Designing a minibinder against a FeoA domain protein

How does a small helical protein grip a surface where greasy side chains lie among charged ones? That was the problem posed by this site on a FeoA domain protein from Peptoniphilus. Leucines, isoleucines and methionines, many on loops, shared the surface with lysines and glutamates, so a binder had to cover nonpolar patches without stranding charges away from water.

The target sequence was: MIIDRRNIMLSLLMAPIDKELKILKVKSNKLPTDSQAKHLNNLGFIEGSTLRVVSENNGNLIVNIKGARVAIGKDIASAFMVGELQ

The starting minibinder, 93 residues long, was: MLEEAKEFLNLLMGKFKDDFKELYKDQDEEKVEKIVKKVSKNFNPYVMEESQIYLKDKDGKDKDDDKDKDEDKFMNRLRQRLWDIFTKILKKQ

Predicted starting complex, target first:
Amino acid sequence: MIIDRRNIMLSLLMAPIDKELKILKVKSNKLPTDSQAKHLNNLGFIEGSTLRVVSENNGNLIVNIKGARVAIGKDIASAFMVGELQ
Amino acid sequence: MLEEAKEFLNLLMGKFKDDFKELYKDQDEEKVEKIVKKVSKNFNPYVMEESQIYLKDKDGKDKDDDKDKDEDKFMNRLRQRLWDIFTKILKKQ
Repeated sequence: MIIDRRNIMLSLLMAPIDKELKILKVKSNKLPTDSQAKHLNNLGFIEGSTLRVVSENNGNLIVNIKGARVAIGKDIASAFMVGELQ
Repeated sequence: MLEEAKEFLNLLMGKFKDDFKELYKDQDEEKVEKIVKKVSKNFNPYVMEESQIYLKDKDGKDKDDDKDKDEDKFMNRLRQRLWDIFTKILKKQ
């Protein structure tokens, strides 16, 4: 059974707007290229980073992460599992 | 009005079920389904109640430039509630 609080997570697609969350797992196989994965990693899309969805527009999420606003599409967002801060 | 409320519910619960079952696919399927049922039992009445209020309020308004943003705010309220229900149920496990 899923009982570890560190495993209480859903994909970033399910995140409410303006809720501060933590990236708990990255599904690297859902990212289309290694280059894109590295770029997202450099922007702060890595396990342990905190983020907040600022808005949604036409299936794109605008995410505030590491002091920057980054637009990501549904496919990219589904690669990041997020949960509440401890 | 009932049909529209069910559409909101199916959209959010469908995404939740897909995401949750995929994330925990290597877990005991019966326990996964039990959690989904607990979430659904708590979330479904909330969506139906809130959707009827939202849809009634929407029908009482003239057209304005912020109509899409009103729906976005409503959907976000539903996502927040789903998230709260989900985490509360899992913390009890």

All structures and binding outcomes here came from computational prediction, and none was measured. The binder initially met the target mainly through helices 1 and 3. Each round mutated the working design, meaning the best so far. Residues belong to the binder unless assigned to the target.

1. With Asn76Gln, the predicted interface was worse than that of the starting design, which stayed in place. Asn76, on helix 3, had rested against target Ile17 and hydrogen-bonded to its backbone. The variant could not be placed reliably, perhaps because an extra methylene carried the amide past its partner.

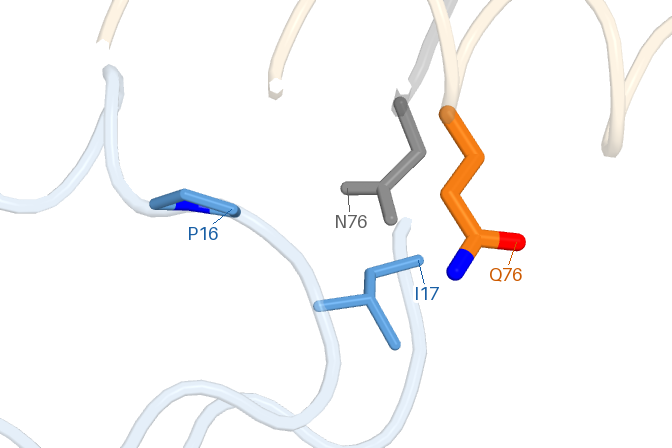
Asn76Gln is shown near target Pro16 and Ile17, with the old side chain gray, the new one orange and the target's residues blue. Here and below, any dashes link polar atoms that lie close in one sampled model; only those that persist from model to model count as bonds in the text.

2. With Leu12Lys, the target was expected to be held more tightly, and the mutation was adopted. The helix 1 leucine had only grazed target Met14. Lysine packed against target Leu13 and Met14, hydrogen-bonded to the former's backbone and formed a salt bridge with target Glu56, apparently using both its hydrocarbon stem and its charged tip. The pose shifted too, pairing Asp19 and Glu22 with target Lys27.

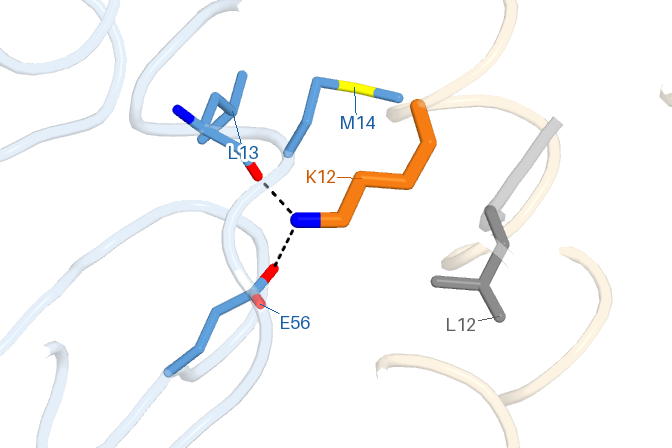
Leu12Lys is shown with target Leu13, Met14 and Glu56, the old binder laid onto the new pose.

3. Glu22Asp/Gln80Lys was marked as a much worse binder in prediction, and was dropped. Glu22 had paired with target Lys27, and Gln80 had leaned on target Pro16. No dependable pose emerged, and the effects of the shorter acid and the added charge could not be separated.

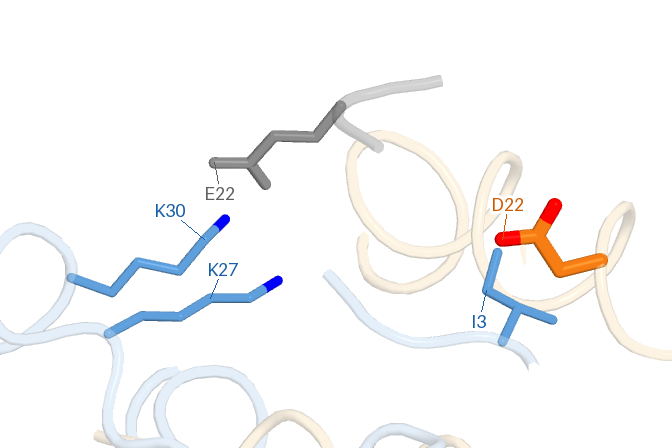
Glu22Asp is overlaid on the earlier pose, near target Ile3, Lys27 and Lys30.

4. For the Leu82Ile variant, modelled binding deteriorated sharply, so leucine stayed. This helix 3 residue had made no steady contact with the target, yet the variant had no convincing placement. The contacts offered no explanation, though a beta-branched side chain may have suited the helix poorly.

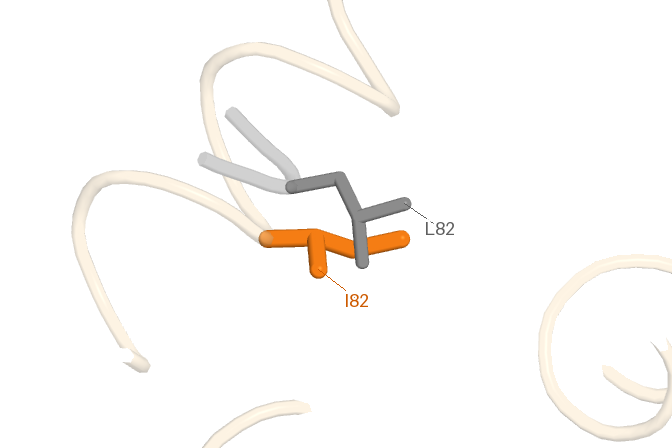
Leu82Ile is shown with no target residue close enough to draw.

5. In the Leu23Asn/Phe86Ala variant, predicted recognition of the target improved, and both mutations entered the working design. Leu23 had merely brushed target Met1, whereas asparagine hydrogen-bonded to target Lys27 and lay against target Met81. On helix 3, alanine gave up the phenylalanine's contact with target Met14, which Phe16 and Leu82 took up. Either mutation could have supplied the gain.

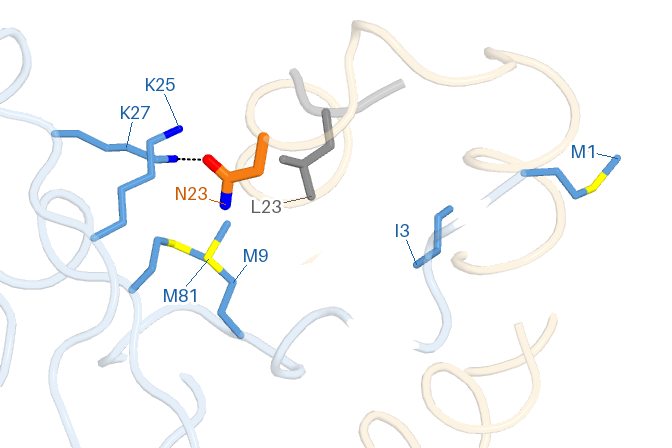
Leu23Asn is shown among target residues including Met1, Lys27 and Met81.

6. Introducing Arg79Tyr greatly lowered computed binding, and arginine was retained. From helix 3, Arg79 had touched target Ile17 and held target Glu56 through both a salt bridge and a hydrogen bond to its backbone. A neutral, rigid ring presumably could not replace that arrangement, and no reliable pose was found.

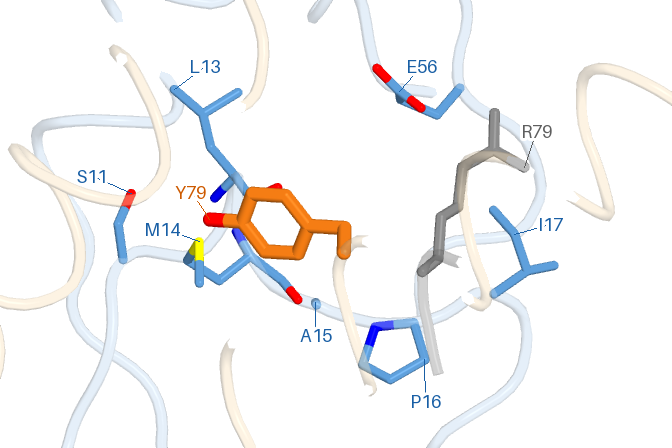
Arg79Tyr is overlaid on the earlier pose, near target Pro16, Ile17 and Glu56.

7. The modelled interface of Asp19Asn/Lys91Glu was worse than that of the working design, and the pair was discarded. Asn19 still hydrogen-bonded to target Ser11 and Lys27, but lacked the aspartate's salt bridges to target Lys27 and Lys30. Reversing the charge at position 91 also removed a bridge to target Glu84. Either loss might have mattered.

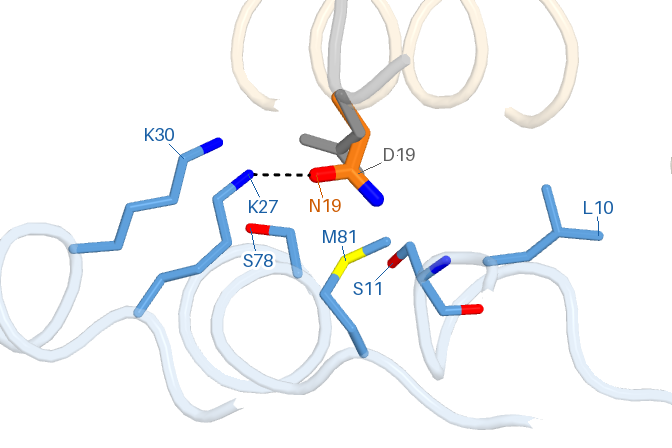
Asp19Asn is shown with target residues including Ser11, Lys27 and Lys30.

8. Had Leu82Ala been adopted, the predicted hold on the target would have been weaker. Leu82 by now packed against target Met14, which alanine scarcely reached, and Asn23 lost its hydrogen bond to target Lys27. Together with the isoleucine result, this suggested that leucine's size and shape both counted.

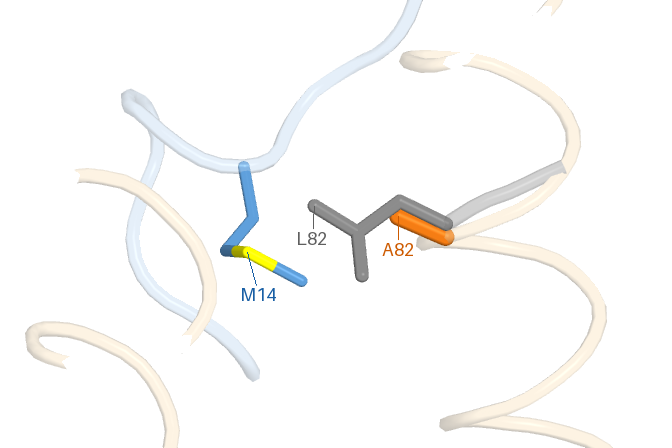
Leu82Ala is shown beside target Met14.

9. Leu90Arg/Lys91Arg came out of the computation as a far poorer binder and was set aside. Leu90 had covered target Ile8 and Leu10, while Lys91 had touched target Ile8 and paired with target Glu84. The variant's placement was uncertain. Putting charge on a greasy patch was a plausible cause, though neither mutation was tried alone.

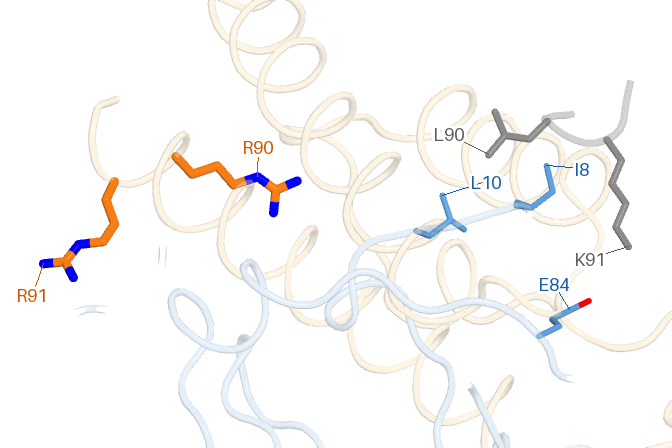
Leu90Arg/Lys91Arg is overlaid on the earlier pose, near target Ile8, Leu10 and Glu84.

10. For Arg79Gln, predicted binding fell steeply, leaving the working design unchanged. Glutamine could offer hydrogen bonds, but like tyrosine it yielded no trustworthy pose. Both results pointed to a need for arginine's reach or charge beside target Ile17 and Glu56.

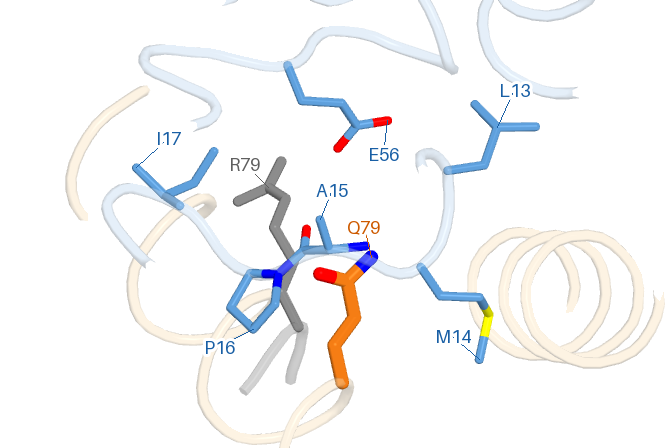
Arg79Gln is overlaid on the earlier pose, near target Leu13, Ile17 and Glu56.

11. In the Asp18Glu variant, modelled recognition was better, and the mutation was carried forward. The helix 1 aspartate had lacked a steady partner, and the longer glutamate just reached target Lys30, perhaps adding some electrostatic attraction. The benefit may also have been indirect, since Asn23 switched its hydrogen bond from target Lys27 to target Lys25, and Gln93 settled against target Ile3.

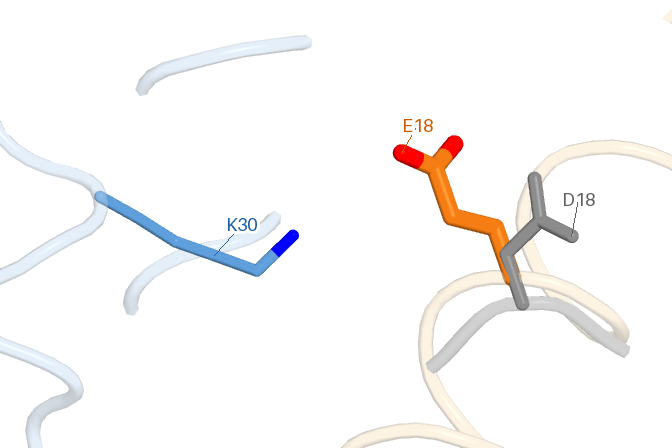
Asp18Glu is shown beside target Lys30.

12. Introducing Asp84Glu/Thr87Val lowered expected binding, so neither was kept. Neither acid at position 84 engaged the target steadily. Thr87, on helix 3, had packed against target Ile8, whereas valine only skimmed target Ile8 and Leu10 despite being more hydrophobic. Elsewhere, Lys15 lost a salt bridge to target Asp75.

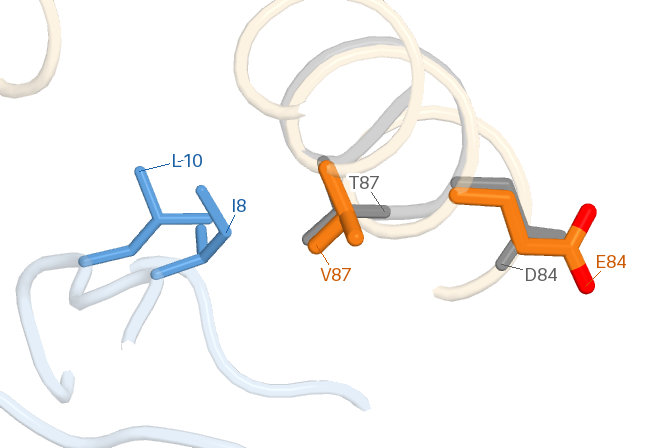
Asp84Glu/Thr87Val is shown with target Ile8 and Leu10.

13. The computed interface for Met75Lys was far worse, and methionine remained. Neither side chain made steady target contact from this helix 3 position, so the effect was probably indirect. Lys91 regained its salt bridge with target Glu84, but helix 1 lost bridges to target Asp75 and Lys30.

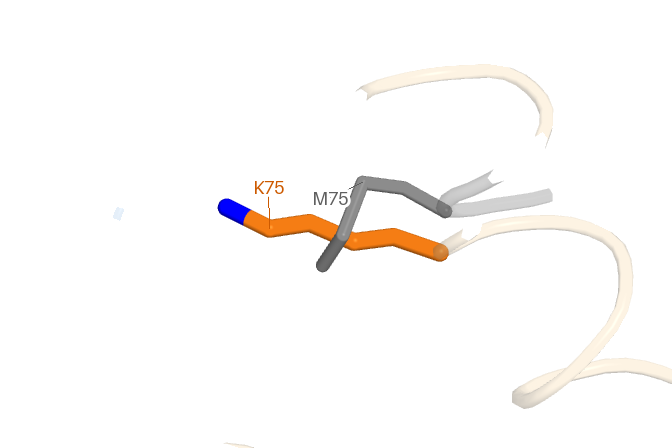
Met75Lys is shown with no target residue within drawing distance.

14. With Met48Gly/Thr87Val, the target was predicted to be held much more weakly, and the pair was rejected. Position 48, on helix 2, had no steady target contact before or after, and valine again loosened the contact with target Ile8. Glycine may have destabilized its helix, but it was never tested separately.

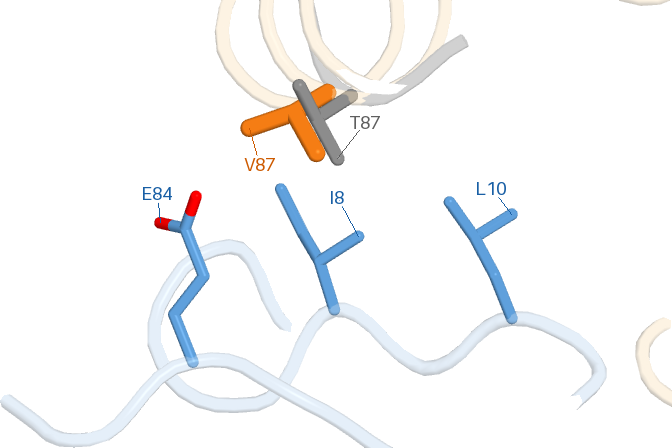
Thr87Val is shown with target Ile8, Leu10 and Glu84.

15. Asn76Leu/Lys91Gln was rated a much worse binder in the modelling and went no further. Both positions kept their contacts, with target Ile17 and Ile8 respectively, so local packing explained little. Farther off, Lys15 left target Asp75 and came near target Lys30, a potentially repulsive neighbor.

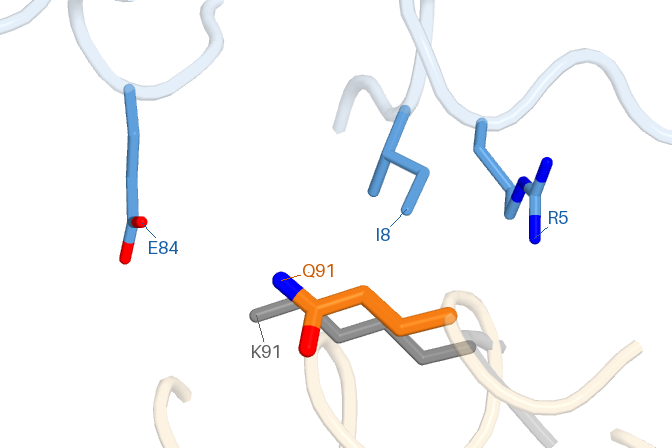
Lys91Gln is shown with target Arg5, Ile8 and Glu84.

16. For Asn76Leu/Gln93Val, computed binding deteriorated greatly, and the working design stood. Leucine preserved the contact with target Ile17, but the terminal valine lost glutamine's hold on target Ile3, and Asp19 lost contacts with target Ser11 and Ser78. Asn76Leu had now appeared in two large setbacks, though never alone.

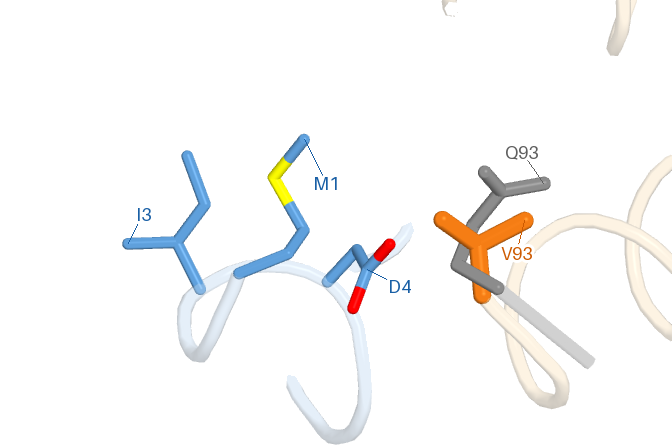
Gln93Val is shown with target Met1, Ile3 and Asp4.

17. In the Asn23Thr/Tyr24Leu variant, predicted recognition was far poorer, and both mutations were dropped. Asn23 had hydrogen-bonded to target Lys25 and touched target Met81, while Tyr24 had rested on target Ile3. Neither replacement kept a steady contact, suggesting that this end of helix 1 had lost its footing.

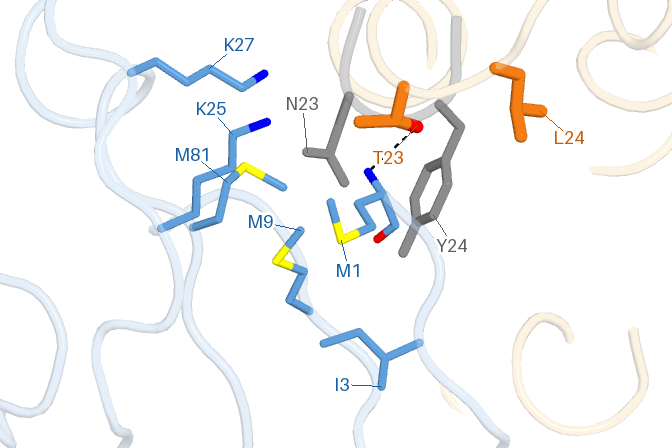
Asn23Thr/Tyr24Leu is shown with target residues including Ile3, Lys25 and Met81.

18. Introducing Lys15Gln/Lys91Ala raised predicted binding, and both were adopted. Lys15 had touched target Leu13 and paired with target Asp75, whereas glutamine only brushed target Met14. Alanine preserved the contact with target Ile8. Lys12 lost its hydrogen bond and salt bridge, but Asp19 and Phe20 gained packing against target Met14 and Leu10, and Asn23 gained a backbone hydrogen bond with target Lys27. A better seating of helix 1 may have outweighed the losses, although neither mutation could be credited alone.

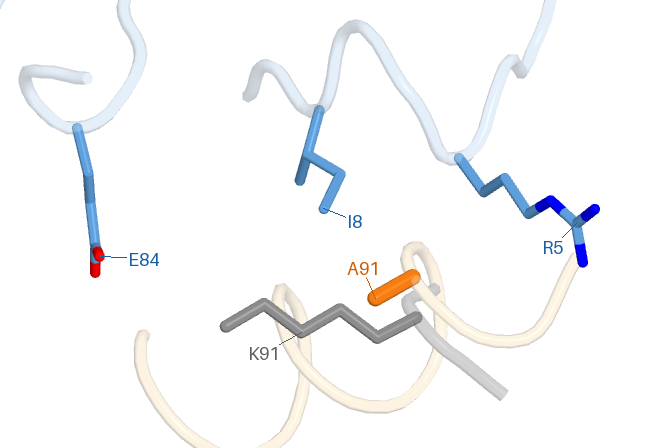
Lys91Ala is shown with target Arg5, Ile8 and Glu84.

The best design overall carried Leu12Lys/Lys15Gln/Asp18Glu/Leu23Asn/Phe86Ala/Lys91Ala. It had a confidently modelled interface and was predicted to bind far better than the start.

Its sequence was: MLEEAKEFLNLKMGQFKEDFKENYKDQDEEKVEKIVKKVSKNFNPYVMEESQIYLKDKDGKDKDDDKDKDEDKFMNRLRQRLWDIATKILAKQ

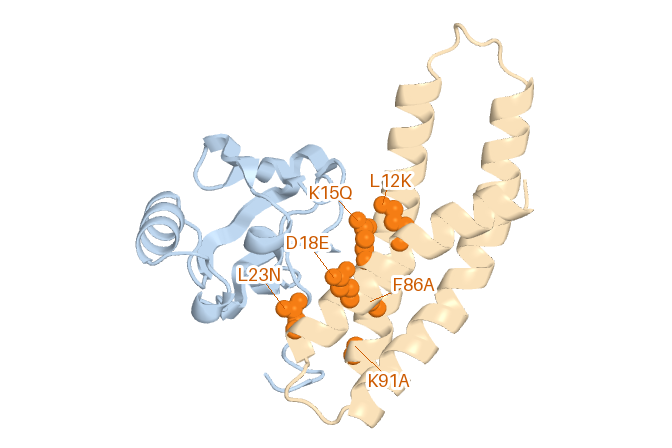
The final complex is shown with the target pale blue, the binder pale orange and the side chains that differ from the start as orange spheres.

What, then, did this target want? On helix 3, the predictions favored nonpolar cover, with Leu90 over target Ile8 and Leu10, and Trp83 against target Leu10, Met14, Pro16, Leu21 and Val82. That tryptophan also hydrogen-bonded to target Glu84, though no mutation tested its importance. They favored arginine at 79, which finally lay against target Glu56 and bonded to the backbone of target Leu13 and Ala15, along with asparagine at 76, leucine at 82 and, less certainly, threonine at 87.

On helix 1, the predictions favored acidic or hydrogen-bonding side chains at 18, 19 and 23, toward target Ser11, Lys27 and Lys30, while the aromatic Phe16, Phe20 and Tyr24 covered target Met14, Leu10 and Met81. Lysine was preferred to leucine at 12, although its salt bridge did not last.

The predictions argued against replacing Arg79, lengthening Asn76, reshaping Leu82 or putting lysine at 75, even though that position had no steady target contact. On the weaker evidence of paired mutations, they also discouraged neutralizing Asp19, charging position 90 and giving up Asn23 and Tyr24. Overall they favored snug nonpolar packing edged with well-placed hydrogen bonds, even at the cost of some salt bridges.